The target is a deaminase from Bacillales.

Target sequence: MTKQVVWTNDAPQPVGQYSPATRYGNLLVVGGNGPINHNTGEVVRGNFKEEARLTLKNMQAVIEAGGSSLSNVLKVTVYLANIKDFDEFNEVYSEFFPDVKSAPTRAVVGVAGLWGGISVETECLAVVNEE

Starting minibinder sequence: GEKLLHRAKRADGSIRRIVERDRQQITIIVDKDGNERIQGLVYTGKSPKAQEAFQKVVAAQRQNRPEAEIEALKEEFVRALQQ

A model of the two together, with the target as the first chain:
């Protein structure tokens, strides 16, 4: 098996030495996503929930482009510029992962800062199933 | 040839298809009217021509270019996959 890369116009284009996702066999590794408008490439500055929703929509677009789906996500890692946004993040997060029985594992951490002064960044691991 | 790997109806009524062509995977969305667009490409990173051709198809779809133009670009993409 050979490492593959994922490309899509439905999510922000990389601006550096990284890919939206990489894949090896049925394992999909999705890089960090933030609240970037994929058509303009600009960071969207709104209230926290607007930024979180766009961030998760971008991650979903990359997951889908890689041949997976939200239901096949194994683990989500969440980076918050301010940990006090945890509850608002959870409200938005439940729109994308509403089923507690099948929810991925998760870690949420407050960090000293994020690139571009963004409020939230997410990454994930997913699997591609042939069902 | 093209091999169907996955087909599923999405919540909005559209269909998602994942096909394999020449060792590359293409994710396609078919809307309620039967219009297709390419959502994503999974490849080895060794075909700049395929990536370039893919970008042209996606751009034309987003701009709602004439269907004949989009089909010609898809044919270019298929050819690039074989090189």

Every structure and change in binding described here is a computed prediction, not a measurement.

## Mutant 1

Could you tell me whether R10M+R16I+Q39S improves the binder's affinity? No, predicted affinity drops.

All three original strand residues engage target E64: R10 by a salt bridge, R16 and Q39 by hydrogen bonds. Losing these polar partners may be the cause, but the mutant cannot be placed reliably on the target. The starting design remains the parent sequence, the best so far, which changes only when a mutant beats it.

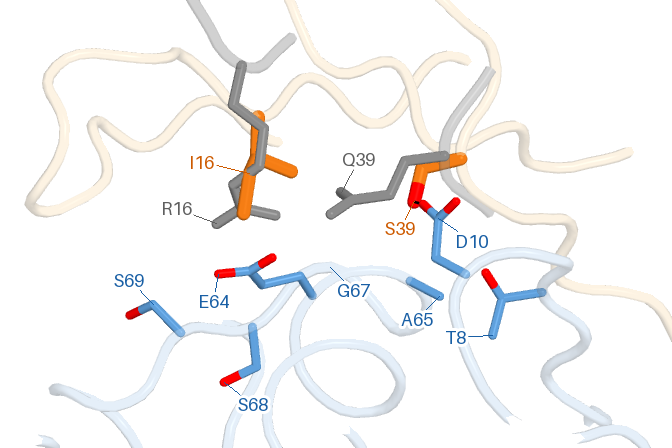
Q39S and R16I near target T8, E64 and S68, with old side chains gray, new ones orange and target residues blue. Throughout, dashed lines are the polar contacts of just the one model drawn; only those that persist from model to model count as bonds in the text.

## Mutant 2

Thinking about Q25S+T44D+Q61M: worth it? Probably, yes. A large gain in binding is predicted.

On helix 1, binder Q61 has no lasting contact, whereas M61 nestles against target W7, T8, N9 and Q13. In a binder loop, D44 meets target T2, while S25 on strand 3 gives up a hydrogen bond to target R23. Flexible, nonpolar methionine plausibly helps by covering more surface, though its effect is not isolated. All three substitutions enter the parent sequence.

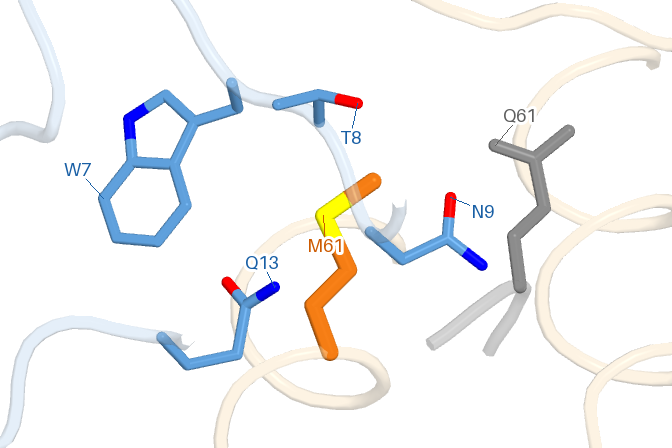
Q61M beside target W7, T8, N9 and Q13, with the old binder laid onto the new pose.

## Mutant 3

Is it true that L5V+R10Y+D44E would leave binding unaffected? No, predicted binding falls sharply.

The longer binder E44 trades target T2 for a hydrogen bond with target Q4. On strand 1, V5 only grazes the target, and Y10 loses arginine's faint contact with target E64. Binder R23 and T27 also lose hydrogen bonds, so the new bond may come at a cost to the wider fit.

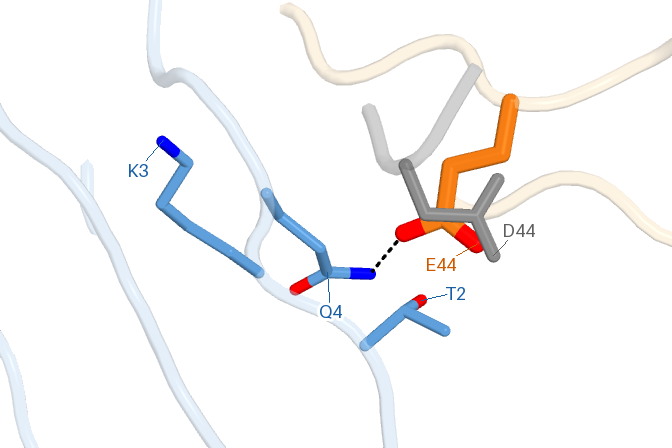
D44E beside target T2, K3 and Q4.

## Mutant 4

Does L5I+Q39K+K74L improve affinity? No, a steep drop is predicted.

In the parent sequence, Q39 on strand 4 hydrogen-bonds to target T8 and E64, K74 on helix 2 bonds to target N9, and L5 brushes target E130. Leucine cannot replace lysine's side-chain bond, but with no dependable model of the complex, the blame stays unassigned.

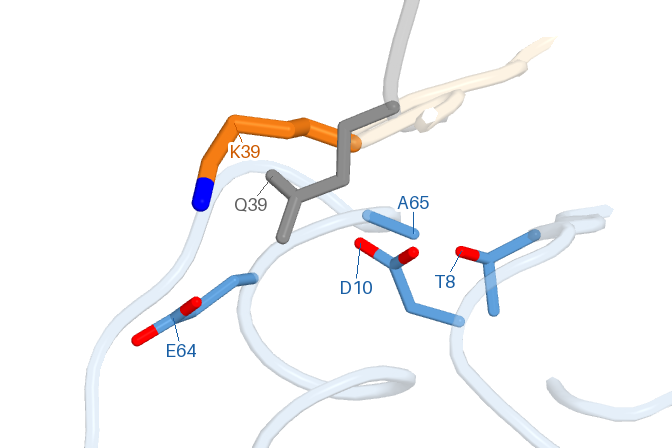
Q39K near target T8, D10, E64 and A65.

## Mutant 5

Is D44H+F54M+R62Y worth making? Probably not; binding is predicted to fall a long way.

Binder F54 and R62, on helix 1, both lie against target W7, and R62 also bonds to the backbone of target P14 and G16. Binder D44 touches target T2. The mutant's placement is uncertain, but disturbed packing around the tryptophan is one possible cause.

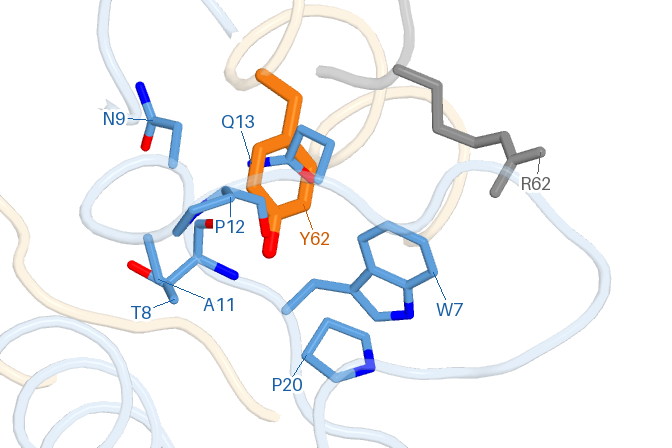
R62Y near target W7, P12 and Q13, with the mutant laid onto the earlier design's pose.

## Mutant 6

Would Y43N leave binding as it is? No, it is predicted to weaken greatly.

This strand 4 position keeps its backbone hydrogen bond with target V5, yet the binder shifts. Its F54 leaves target V5, and its R23 and T27 lose hydrogen bonds. The aromatic ring may brace the binding arrangement, and asparagine is also less suited to a strand.

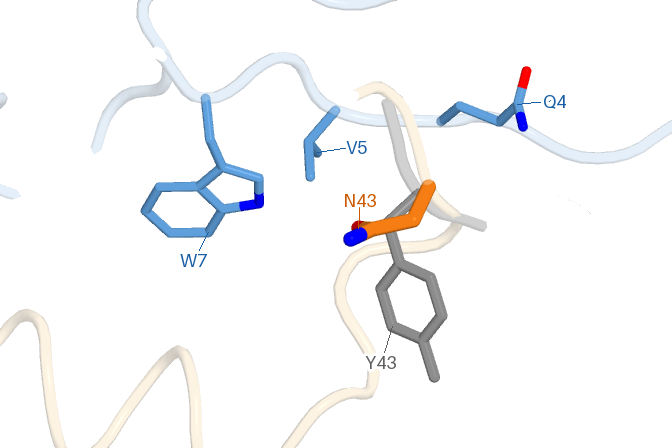
Y43N beside target Q4, V5 and W7.

## Mutant 7

Can you tell me whether R16N raises affinity? No, predicted affinity is about steady.

On strand 2, binder R16 bonds to the backbone of target E64 and S68, while the shorter asparagine holds no lasting contact. New packing by binder H6, I18 and T27 may compensate. The parent sequence keeps R16.

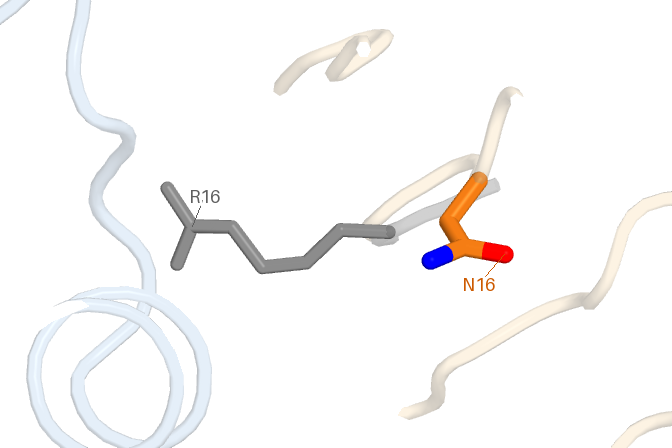
R16N, with the old binder laid onto the new pose and no target residue near enough to draw.

## Mutant 8

How about Q24T+L41R+F54N: worth a try? Probably not; a large loss of binding is expected.

Binder L41 on strand 4 pairs its backbone with target W7, binder F54 covers target V5 and W7, and binder Q24 skims target Q4. Making two hydrophobic residues polar plausibly undermines this patch, although no trustworthy arrangement emerges to confirm it.

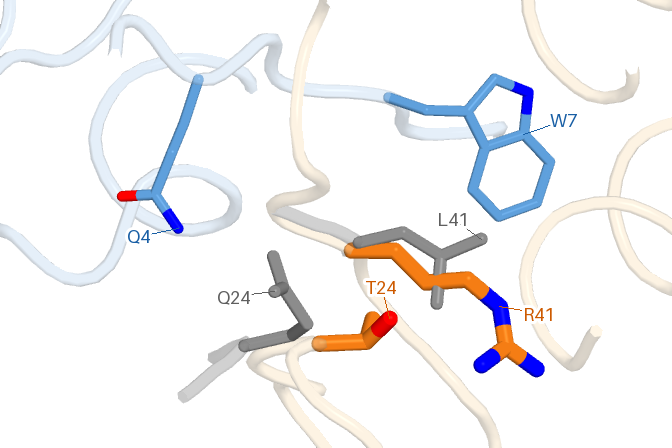
L41R and Q24T near target Q4 and W7.

## Mutant 9

Is binding indifferent to L5I+D44S+M61Y? No, modelled binding drops heavily.

The mutant replaces the aspartate touching target T2 and the methionine fitted against target W7, T8, N9 and Q13, along with the peripheral binder L5. A rigid tyrosine may not fit where methionine bends, but the new contacts are unresolved and any of the three could contribute.

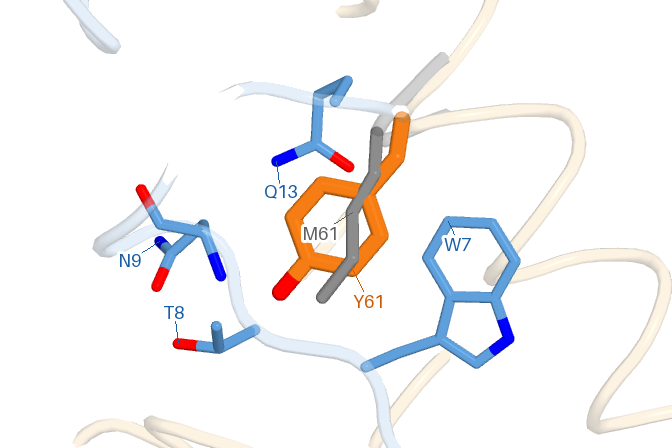
M61Y beside target W7, T8, N9 and Q13.

## Mutant 10

Does H6N improve the binder's affinity? Yes, predicted affinity improves.

On strand 1, histidine has no stable partner, while the smaller asparagine lightly touches target N129 and E131. Binder R16 and T27 each lose a hydrogen bond to the target backbone, so the contacts do not readily explain the gain. H6N joins the parent sequence.

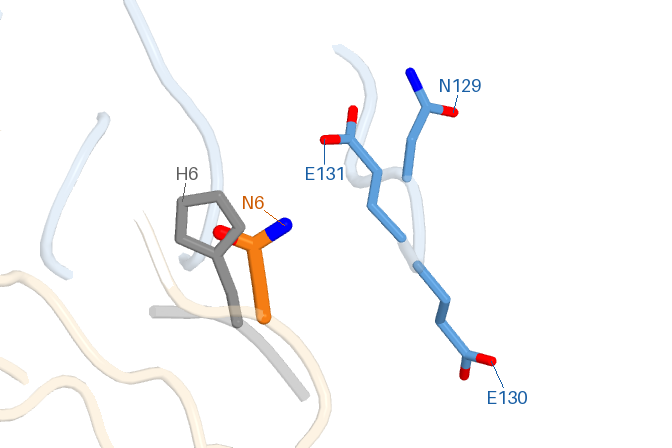
H6N near target N129, E130 and E131.

## Mutant 11

Considering S25Y+L41Y+K74T: worth it? Probably not; predicted binding is far weaker.

Bulky rings replace binder S25, which just reaches target R23, and binder L41, which pairs with target W7. Threonine may be too short to keep binder K74's bond to target N9. Crowding is also possible, but the mutant has no reliable modelled position.

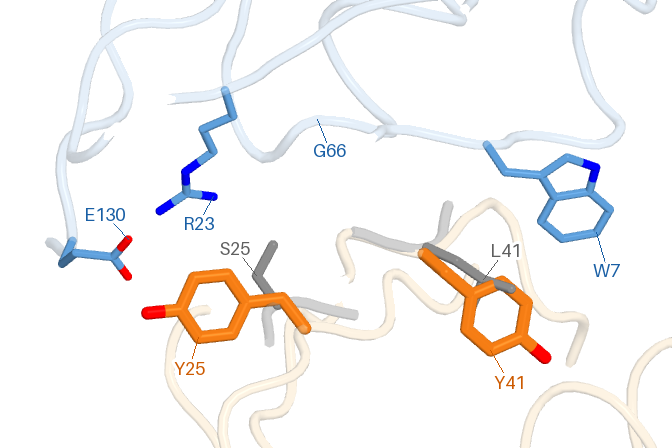
L41Y and S25Y near target W7, R23, G66 and E130.

## Mutant 12

Is it true that I18V+N64K+E71D makes no difference to binding? No, binding is predicted to rise.

In a binder loop, K64 rests on target T40, replacing asparagine's bond to the backbone of target N39. Binder V18 keeps the contact with target G67, and position 71 stays out of the interface. Elsewhere, binder N6 gains bonds to the backbone of target G67 and N129, and binder R16 forms a salt bridge with target E64. The benefit may therefore be indirect. All three substitutions are carried forward.

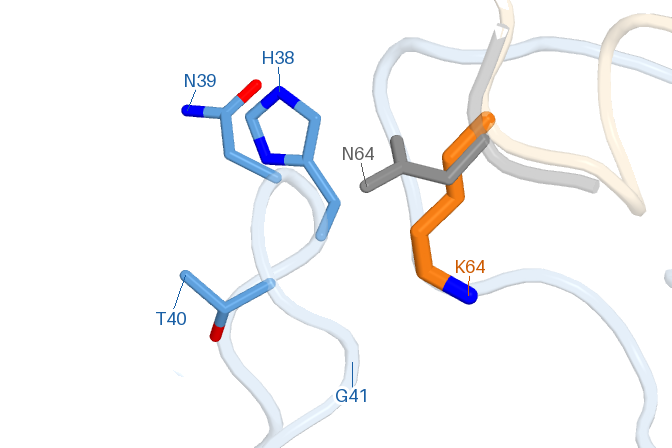
N64K beside target H38, N39, T40 and G41.

## Mutant 13

Would L5M+V58F+R62P improve affinity? No, computed affinity falls sharply.

Binder L5 now pairs its backbone with target E131, while binder V58 and R62 press against target W7. Proline could distort helix 1, and phenylalanine could crowd the tryptophan. The modelled complex is too uncertain to separate these possibilities.

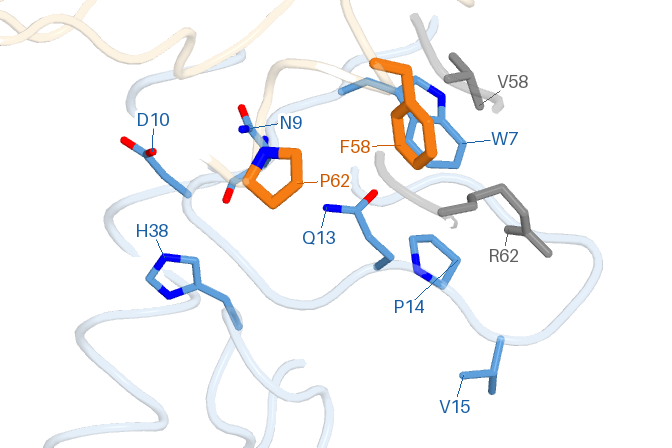
R62P and V58F near target W7, N9 and P14, with the mutant laid onto the earlier design's pose.

## Mutant 14

Is R10H+D44Q+V58L worthwhile? Probably not; a major loss of binding is predicted.

In the parent sequence, R10 forms a salt bridge with target E64, D44 hydrogen-bonds to target T2, and V58 sits against target W7. Histidine, shorter and mostly neutral, is unlikely to keep the bridge, but without a credible placement no single cause stands out.

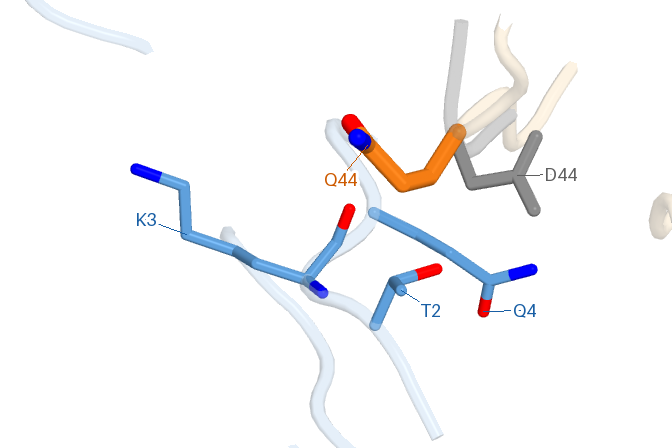
D44Q beside target T2, K3 and Q4.

## Mutant 15

Would binding be unaffected by R62Q? No, it is expected to drop.

Glutamine still leans on target W7 but loses the hydrogen bond to the backbone of target P14. Binder N6, R16 and T27 lose polar contacts too. Arginine's reach seems useful here because it allows packing and bonding at once.

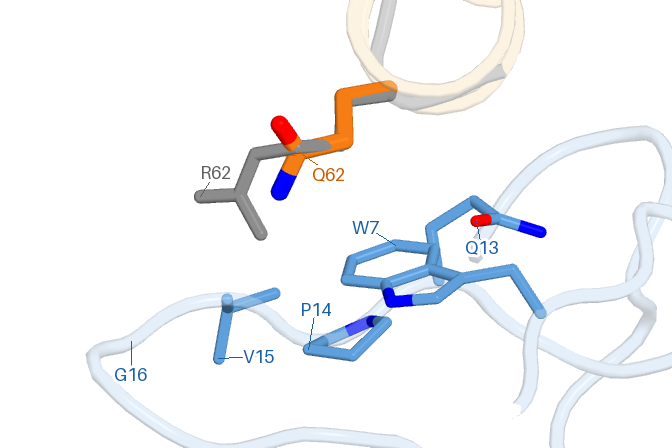
R62Q near target W7, Q13, P14, V15 and G16.

## Mutant 16

Could you say whether N6P improves affinity? No, predicted affinity is much lower.

Proline rests against target E131 but cannot donate asparagine's hydrogen bonds to target G67 and N129. Neighboring binder L5 loses its backbone pairing with target E131, which suggests a disturbed strand 1. A new salt bridge from binder E20 to target R23 apparently cannot compensate.

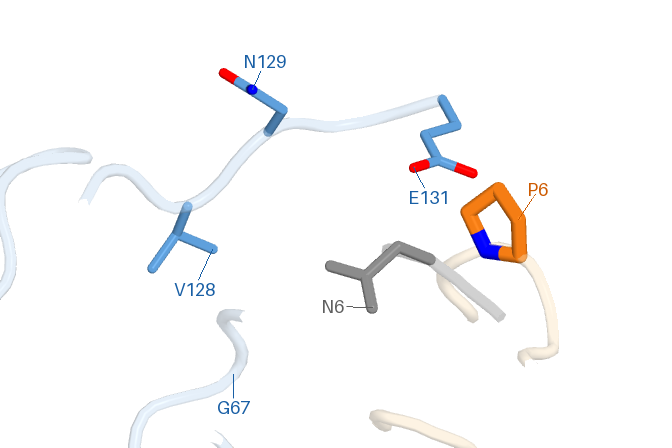
N6P near target G67, V128, N129 and E131.

## Mutant 17

Thinking about Q39L+G40L+K74E: worth it? Probably not; binding is predicted to fall steeply.

Binder Q39 now bonds to the backbone of target A61 and A65, which a leucine side chain cannot do. G40L adds bulk near target W7, T8 and A65, and K74E reverses the charge of a partner of target N9. Each could hurt, but the mutant's contacts cannot be established.

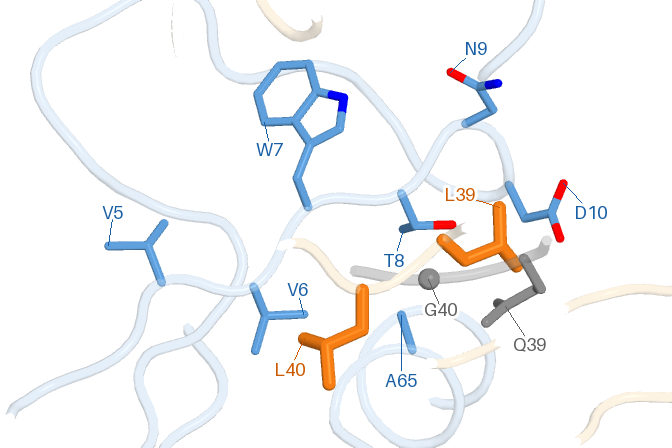
Q39L and G40L near target W7, T8, D10 and A65.

## What the predictions favor

The best design is mutant 12, which carries H6N+I18V+Q25S+T44D+Q61M+N64K+E71D and is predicted to bind far better than the start.

Final sequence: GEKLLNRAKRADGSIRRVVERDRQSITIIVDKDGNERIQGLVYDGKSPKAQEAFQKVVAAMRQKRPEAEIDALKEEFVRALQQ

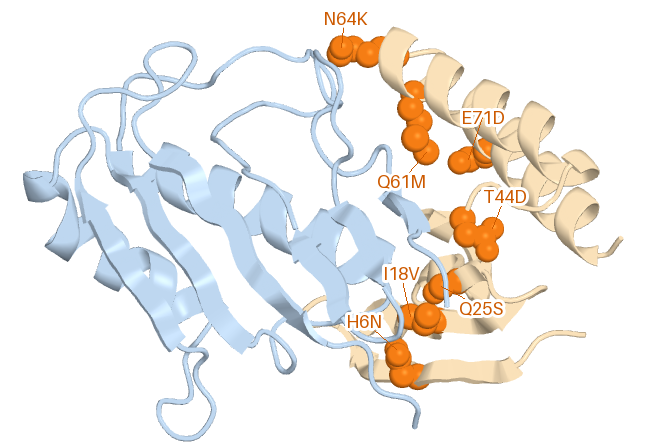
The final complex, with the target pale blue, the binder pale orange and side chains that differ from the start as orange spheres.

The predictions favor a binder whose strand 4 pairs with target V5, W7 and T8 through the backbones of Y43, L41 and Q39. Side chains matter even there: tyrosine far outperforms asparagine at 43. From helix 1, nonpolar F54, V58 and M61 surround target W7, while the long R62 also reaches the target backbone. M61 arrives together with S25 and D44, so they share the credit.

Around this core, the favored binder residues are polar: N6 for the backbone of target G67 and N129, Q39 for that of target A61 and A65, D44 for target T2, and K74 for target N9. Binder arginines meet target D10 and E64, although R16 appears dispensable in the one parent sequence where it is changed alone.

The predictions argue against proline at binder position 6, asparagine at 43 and glutamine at 62. Less certainly, since these substitutions come in groups, they also discourage adding bulk or polarity around target W7 and removing the side-chain hydrogen bonds of binder Q39 and K74.